# Side-chain edits in a minibinder against a Streptomyces HIT family protein

A loop histidine, part of the histidine triad that gives the family its name, is the most distinctive residue of the site examined on this Streptomyces HIT family protein. All structures and binding outcomes below were computed by prediction, and none was measured.

Target sequence: MVRSWPDSLAIAPLTAVTAGHTLVIPRIHVADVGVDPAVSAATMRRAAELASEIGSCNIITSRGELATQSVFHLHLHVLPRRPQDGLALPWSSGSGEWMLREKVAGASDIAMPAAFQVLPMG

Starting 87-residue minibinder: QSLEELVERFVEEARQGGLTSEESQREAVKAIMNLASSKNEAVEVQGELFERLREILAEKEAAGELEGFSSEDLDNFFALAYRELLQ

Here is the predicted structure of the unmutated complex.
């Protein structure tokens, strides 16, 4: 267990997506972020507390099978970010637009334009 | 068999020191998860089973039946259970 609060727990997943990947989970059962916004807000407060200790991170939660939710108890992924950590996001992995400006032979394998400082691509 | 019977077995093993290792705690959590899977028509049932487990353990704690367990021990057990559930 990573951390404990009166309303929530923070745990390390069995298989981390990025180094330091933490799951923040309410003690009260709700299936997802939309079921009880007060519970979701309390859970997000704890995730934000962890995020304040991390230089760069994403906080992600999913509601419903179309959003790839497979476990129906609310959990917030806190994902620390590092150069070349391999985590693709919808706006950085599938667009390609900002990456295309910087595609030059070998020396420009960095996937972001000089005018845009975005997360490294994985 | 039943969730109550699994909880009773888990508590008894813990009192005898059999669940002091992370490995033995994982095996107990796997037994609970297998029970949840065998009853699973909807994935939401897994969350409800863990909520019921929390209620049972809280009742046992209030009745003094968890002597030797701290609230930290219970939190560690649920942390392992959620880790197995959430992979």
């Amino acid at each position: 267990m990573v951390r404990s609060w009166p309303d929530s727990l923070a745990i390390a997943p069995l298989t981390a997506v990025t180094a330091g990947h933490t799951l923040v989970i309410p003690r009260i059962h709700v299936a997802d972020v939309g079921v009880d916004p007060a519970v979701s807000a309390a859970t997000m407060r704890r995730a934000a507390e962890l995020a304040s200790e991390i230089g760069s991170c994403n906080i992600i939660t999913s509601r419903g099978e179309l959003a790839t939710q497979s476990v129906f108890h609310l959990h917030l992924h806190v994902l620390p970010r590092r150069p070349q950590d391999g985590l693709a996001l919808p706006w950085s992995s599938g667009s390609g637009e900002w990456m295309l400006r910087e595609k030059v032979a070998g020396a420009s394998d960095i996937a972001m334009p000089a005018a845009f400082q975005v997360l490294p691509m994985g | 068999q039943s969730l109550e019977e699994l909880v009773e077995r888990f508590v008894e093993e813990a009192r005898q020191g059999g669940l002091t290792s992370e490995e033995s705690q994982r095996e107990a959590v796997k037994a609970i998860m297998n029970l949840a899977s065998s009853k699973n028509e909807a994935v939401e049932v897994q969350g409800e089973l863990f909520e019921r487990l929390r209620e049972i353990l809280a009742e046992k704690e209030a009745a003094g039946e968890l002597e030797g367990f701290s609230s930290e021990d219970l939190d560690n057990f649920f942390a392992l259970a959620y880790r197995e559930l959430l992979q």

Each variant was made from, and compared with, the best design so far, called the reference. The first reference was the starting design, which could not be placed reliably on the target.

## 1. E48G and Q87I

E48G with Q87I gave a worse predicted binder. The edits lay in helix 3 and the terminal loop, respectively, but without a reliable pose no contact explained the loss.

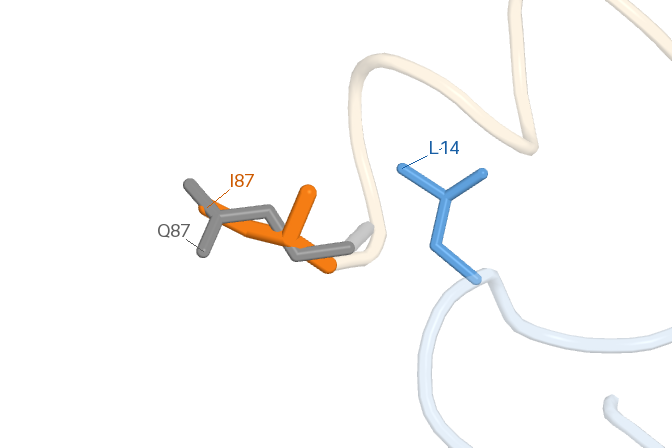
Q87I beside target L14, with the old side chain gray, the new one orange and target residues blue. Dashes in these pictures mark polar contacts in a single prediction; the text counts only contacts that most of the models share.

## 2. Q87L

Q87L was read as a probable loss in predicted affinity. With this hydrophobic terminal residue, the binder's placement remained uncertain.

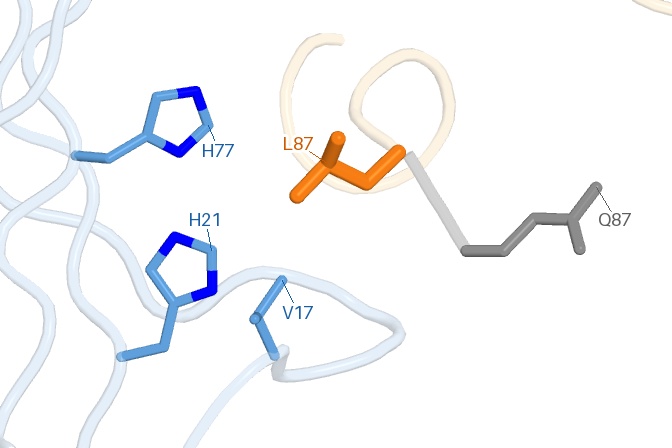
Q87L with target V17, H21 and H77, the old binder overlaid on the new pose.

## 3. D75F and L86V

With D75F and L86V, the binder was predicted to hold the target less firmly. Helix 4 lost a charge and gained a β-branched residue, but no dependable interface emerged to interpret.

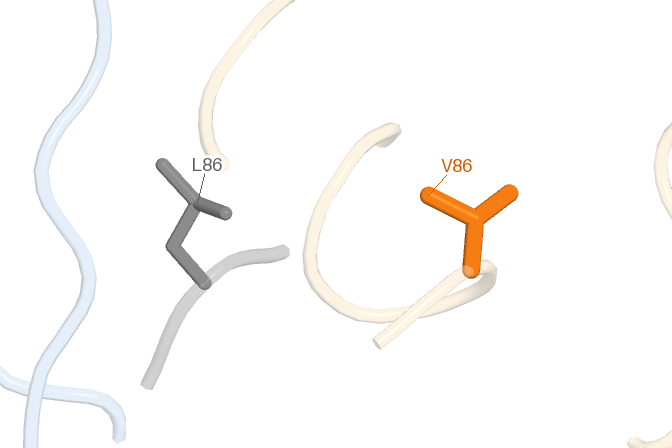
L86V, with the old binder overlaid on the new pose.

## 4. R54E and D75E

For R54E with D75E, the computed binding verdict was unfavorable. Reversing a charge on helix 3 and lengthening an acid on helix 4 left the pose unresolved.

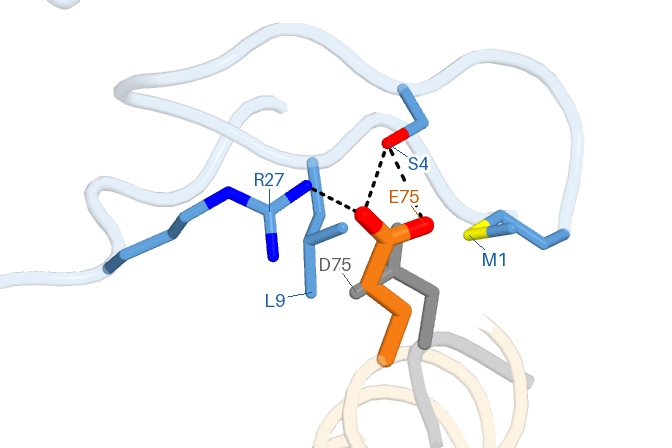
D75E with target M1, S4, L9 and R27.

## 5. V43Q

The V43Q variant was predicted to perform about on par with the reference. The helix 3 glutamine found no consistent partner on the target and was not kept.

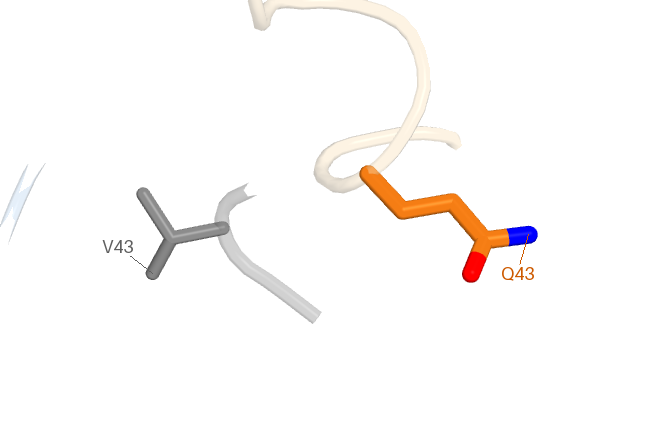
V43Q, with the old binder superimposed on the new pose.

## 6. L86W and Q87V

In short, L86W with Q87V was expected to worsen binding. A bulky aromatic beside a hydrophobic terminus produced no trustworthy pose, and the starting design remained the reference.

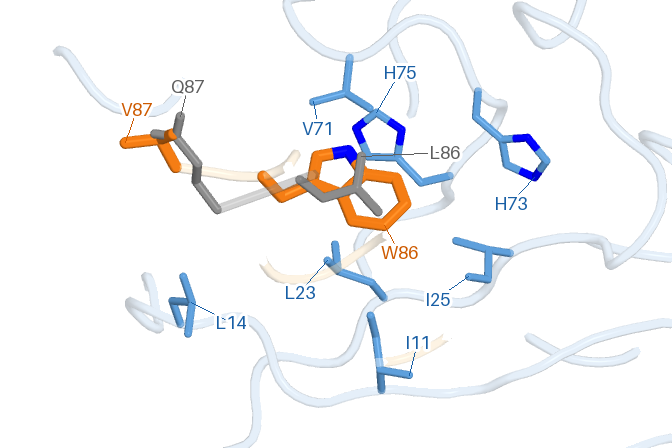
L86W and Q87V with target I11, L14, L23, I25, V71, H73 and H75.

## 7. G47T and L86F

G47T with L86F gave a far better predicted binder, which became the reference. A defined interface appeared: T47 on helix 3 rested against target H29, while F86 on helix 4 lay against target I11, L23, I25, V71 and H75. Threonine offers a packing surface that glycine lacks, and phenylalanine plausibly suited the largely hydrophobic patch. Neither edit was tested alone.

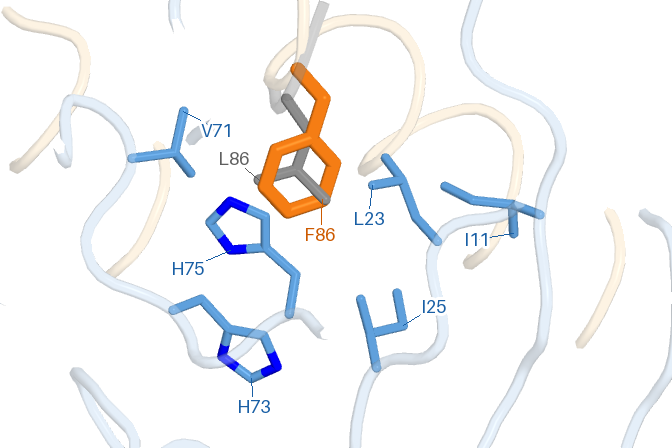
L86F with target I11, L23, I25, V71, H73 and H75.

## 8. Q46F

Q46F was read as a probable gain in predicted affinity and was carried forward. Neither side chain at this helix 3 position touched the target consistently. Elsewhere, binder N40 gained hydrogen bonds to the backbone of target S70 and F72, and binder D75 to target S4. The benefit therefore seemed indirect, perhaps through altered seating of the helices.

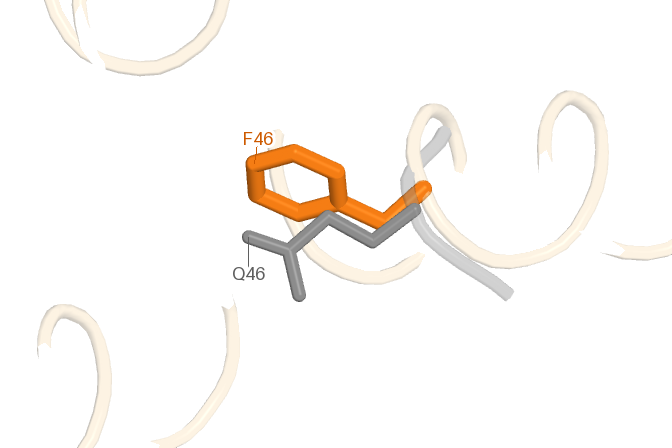
Q46F on the binder.

## 9. D75V and R83I

With D75V and R83I, the binder was predicted to hold the target far less firmly. Binder D75 had formed a salt bridge with target R27, hydrogen-bonded to S4 and touched L9. Binder R83 had lain against target I11 and L14 and hydrogen-bonded to the A12 backbone. The variant had no reliable pose, possibly because aliphatic side chains could not replace those polar links.

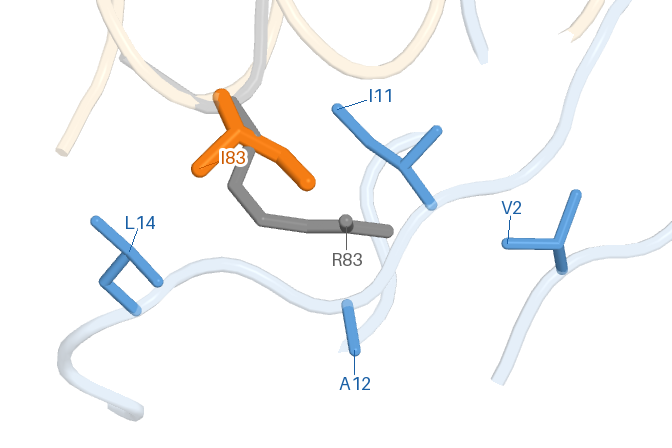
R83I overlaid on the earlier pose, with target V2, I11, A12 and L14.

## 10. V43A and Q87H

For V43A with Q87H, the computed binding verdict was unfavorable. Binder V43 had grazed target H29, V71, F72 and H73, whereas alanine brushed only V71. Binder H87 kept glutamine's contact with target L14. Reduced coverage at position 43 may have mattered, though the edits were not separated.

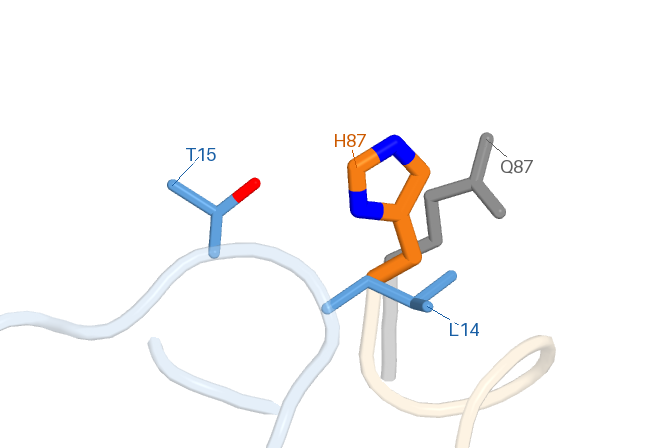
Q87H with target L14 and T15.

## 11. F78Y and L85K

The variant carrying F78Y and L85K was predicted to perform far worse than the reference. On helix 4, Y78 still met target L9 and I25, but exchanged packing against R27 for hydrogen bonds to target H73 and the P26 backbone. Binder Y82 lost its own bond to H73, and binder F86 lost target I25. The new hydroxyl may have competed with Y82. Binder position 85 skimmed target V71 as before, although its new charge could also have contributed.

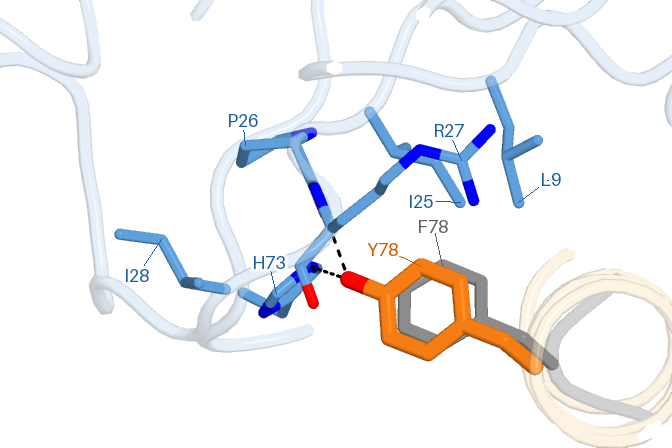
F78Y with target L9, I25, P26, R27, I28 and H73.

## 12. D75N and L85A

In short, D75N with L85A was expected to worsen binding. Binder N75 touched target M1 and L9, but no longer bonded to S4, and a hydrogen bond replaced the R27 salt bridge. Binder A85 still grazed target V71. Binder V43 and A79 gained packing against target H73 and M1, respectively, while binder Y82 lost its hydrogen bond to H73. The polar losses plausibly outweighed the added packing.

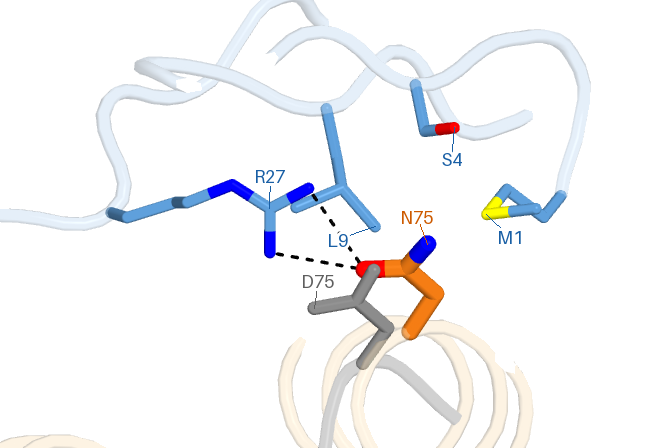
D75N with target M1, S4, L9 and R27.

## 13. K39Q and V43A

K39Q with V43A gave a far worse predicted binder. On helix 3, Q39 brushed target S70 as well as V71, which lysine had already grazed. Binder A43 kept none of valine's light contacts, and binder N40 lost its bond to the target S70 backbone. Both variants containing V43A thus fared poorly, suggesting a supporting role for valine without isolating it.

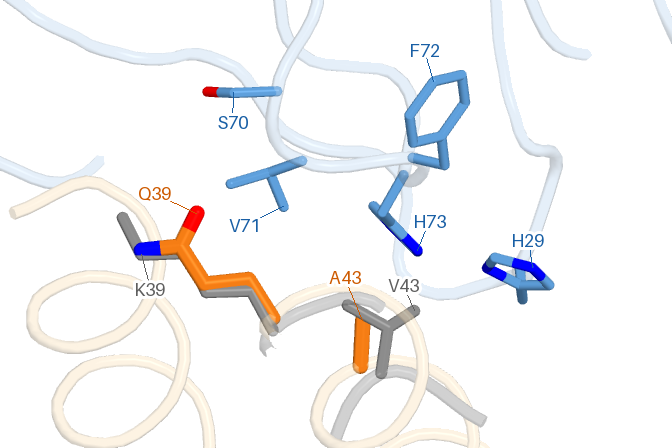
V43A and K39Q with target H29, S70, V71, F72 and H73.

## 14. R83Q and F86L

R83Q with F86L was read as a probable gain in predicted affinity, and both edits entered the reference. Binder Q83 gave up target I11 but preserved the A12 backbone bond and L14 packing. Binder L86 gave up target I25 but retained L23, V71 and H75. These reduced contacts did not explain the gain. Because leucine was the starting residue, phenylalanine was evidently dispensable in this background.

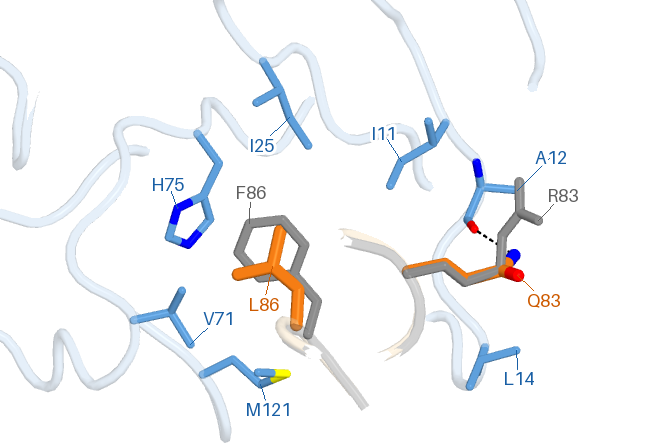
F86L and R83Q with target I11, A12, L14, I25, V71, H75 and M121.

## 15. A79W

With A79W, the binder was predicted to hold the target far less firmly. Alanine on helix 4 had only grazed target M1 and I11. Tryptophan pressed against them, while binder D75 lost its packing with target M1 and L9. The indole may have acted as a wedge, lifting the preceding helical turn away.

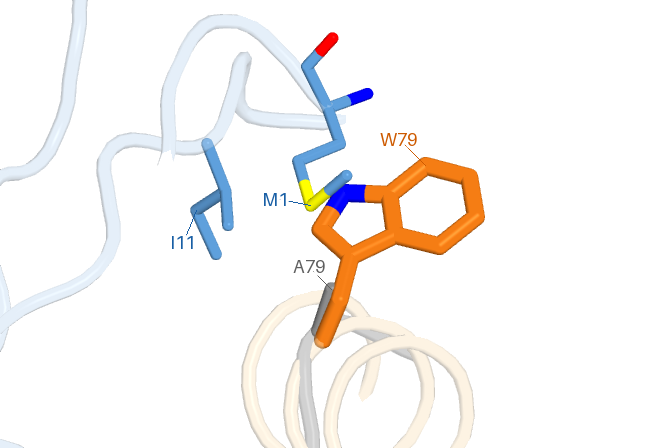
A79W with target M1 and I11.

## 16. N40L and D75P

For N40L with D75P, the computed binding verdict was strongly unfavorable. Binder N40 had bonded to the backbone of target S70 and F72, and binder D75 had paired with target R27. The variant could no longer be placed reliably. Neither replacement can make those interactions, and proline may also have distorted helix 4.

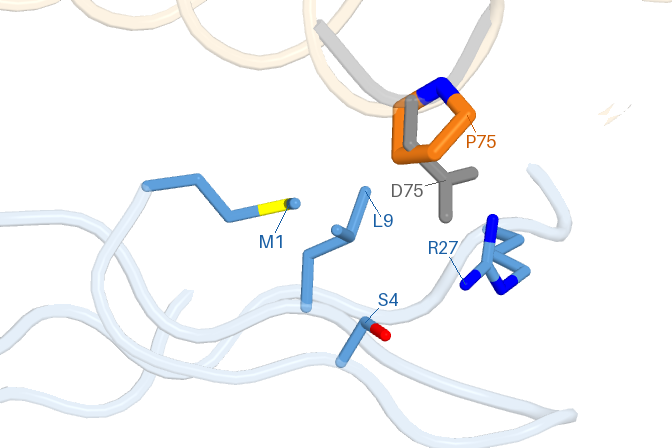
D75P overlaid on the earlier pose, with target M1, S4, L9 and R27.

## 17. T47I and L86Y

The variant carrying T47I and L86Y was predicted to perform far worse than the reference. Binder I47 still met target H29, while binder Y86 kept target L23 and H75 but lost V71. Binder N40 also lost its backbone bonds to target S70 and F72. Since phenylalanine had been accommodated at position 86, the hydroxyl may have been a poor fit, although T47I could share responsibility.

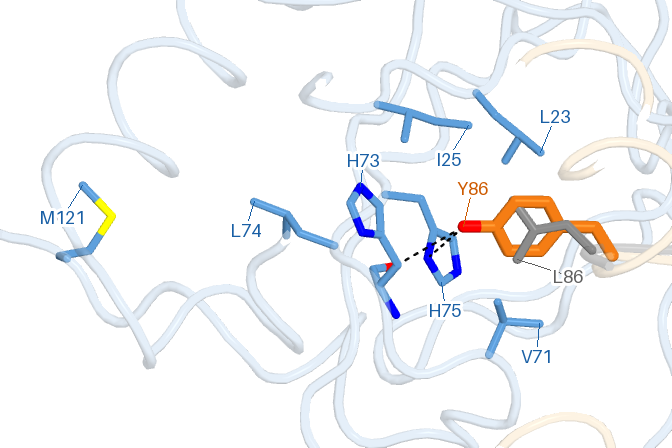
L86Y with target L23, I25, V71, H73, L74, H75 and M121.

## 18. Y82K and Q83E

In short, Y82K with Q83E was expected to worsen binding greatly. Binder Y82 had rested on target I25 and H73 and hydrogen-bonded to the latter, while binder Q83 had engaged target A12 and L14. No dependable pose remained. Lysine lacks the ring, and glutamate cannot donate a hydrogen bond to a backbone carbonyl, so either edit could have been damaging.

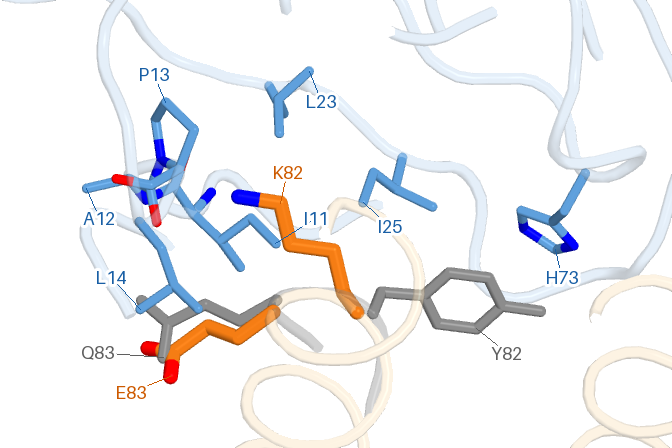
Y82K and Q83E overlaid on the earlier pose, with target residues including A12, L14, I25 and H73.

## Final design and interface preferences

Variant 14 was the best overall. It differed from the start by Q46F, G47T and R83Q, and had far better predicted binding and a confidently modelled interface.

Final sequence: QSLEELVERFVEEARQGGLTSEESQREAVKAIMNLASSKNEAVEVFTELFERLREILAEKEAAGELEGFSSEDLDNFFALAYQELLQ

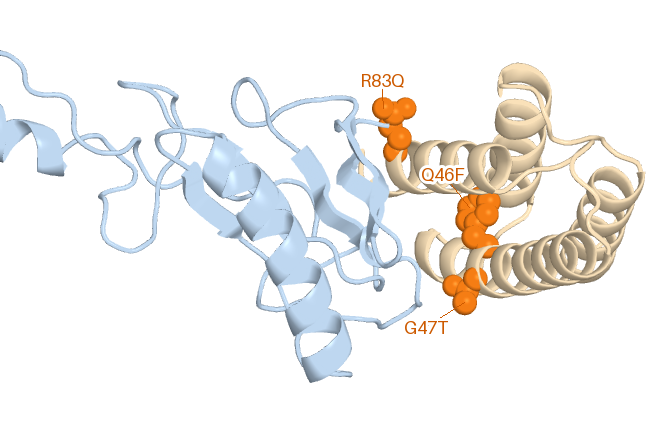
The final complex, with the target pale blue, the binder pale orange and side chains differing from the start as orange spheres.

On binder helix 4, the predictions favored aspartate at 75 opposite target R27, phenylalanine at 78 against target L9, I25 and R27, and tyrosine at 82 bonded to target H73. They also favored glutamine at 83 for the target A12 backbone and leucine at 86 against target L23, V71 and H75. The binder's terminal Q87 covered target L14.

On binder helix 3, the favored arrangement had an amide at 40 for the backbone of target S70 and F72, threonine at 47 against target H29, and arginine at 54 bonded to the target R27 backbone. Phenylalanine at 46 appeared to help indirectly.

The predictions disfavored tryptophan at binder position 79. Less conclusively, because the edits were paired, they argued against removing the charge at 75, shrinking 43, placing tyrosine at 78 or 86, and giving up the hydrogen bonds made by 40, 82 or 83.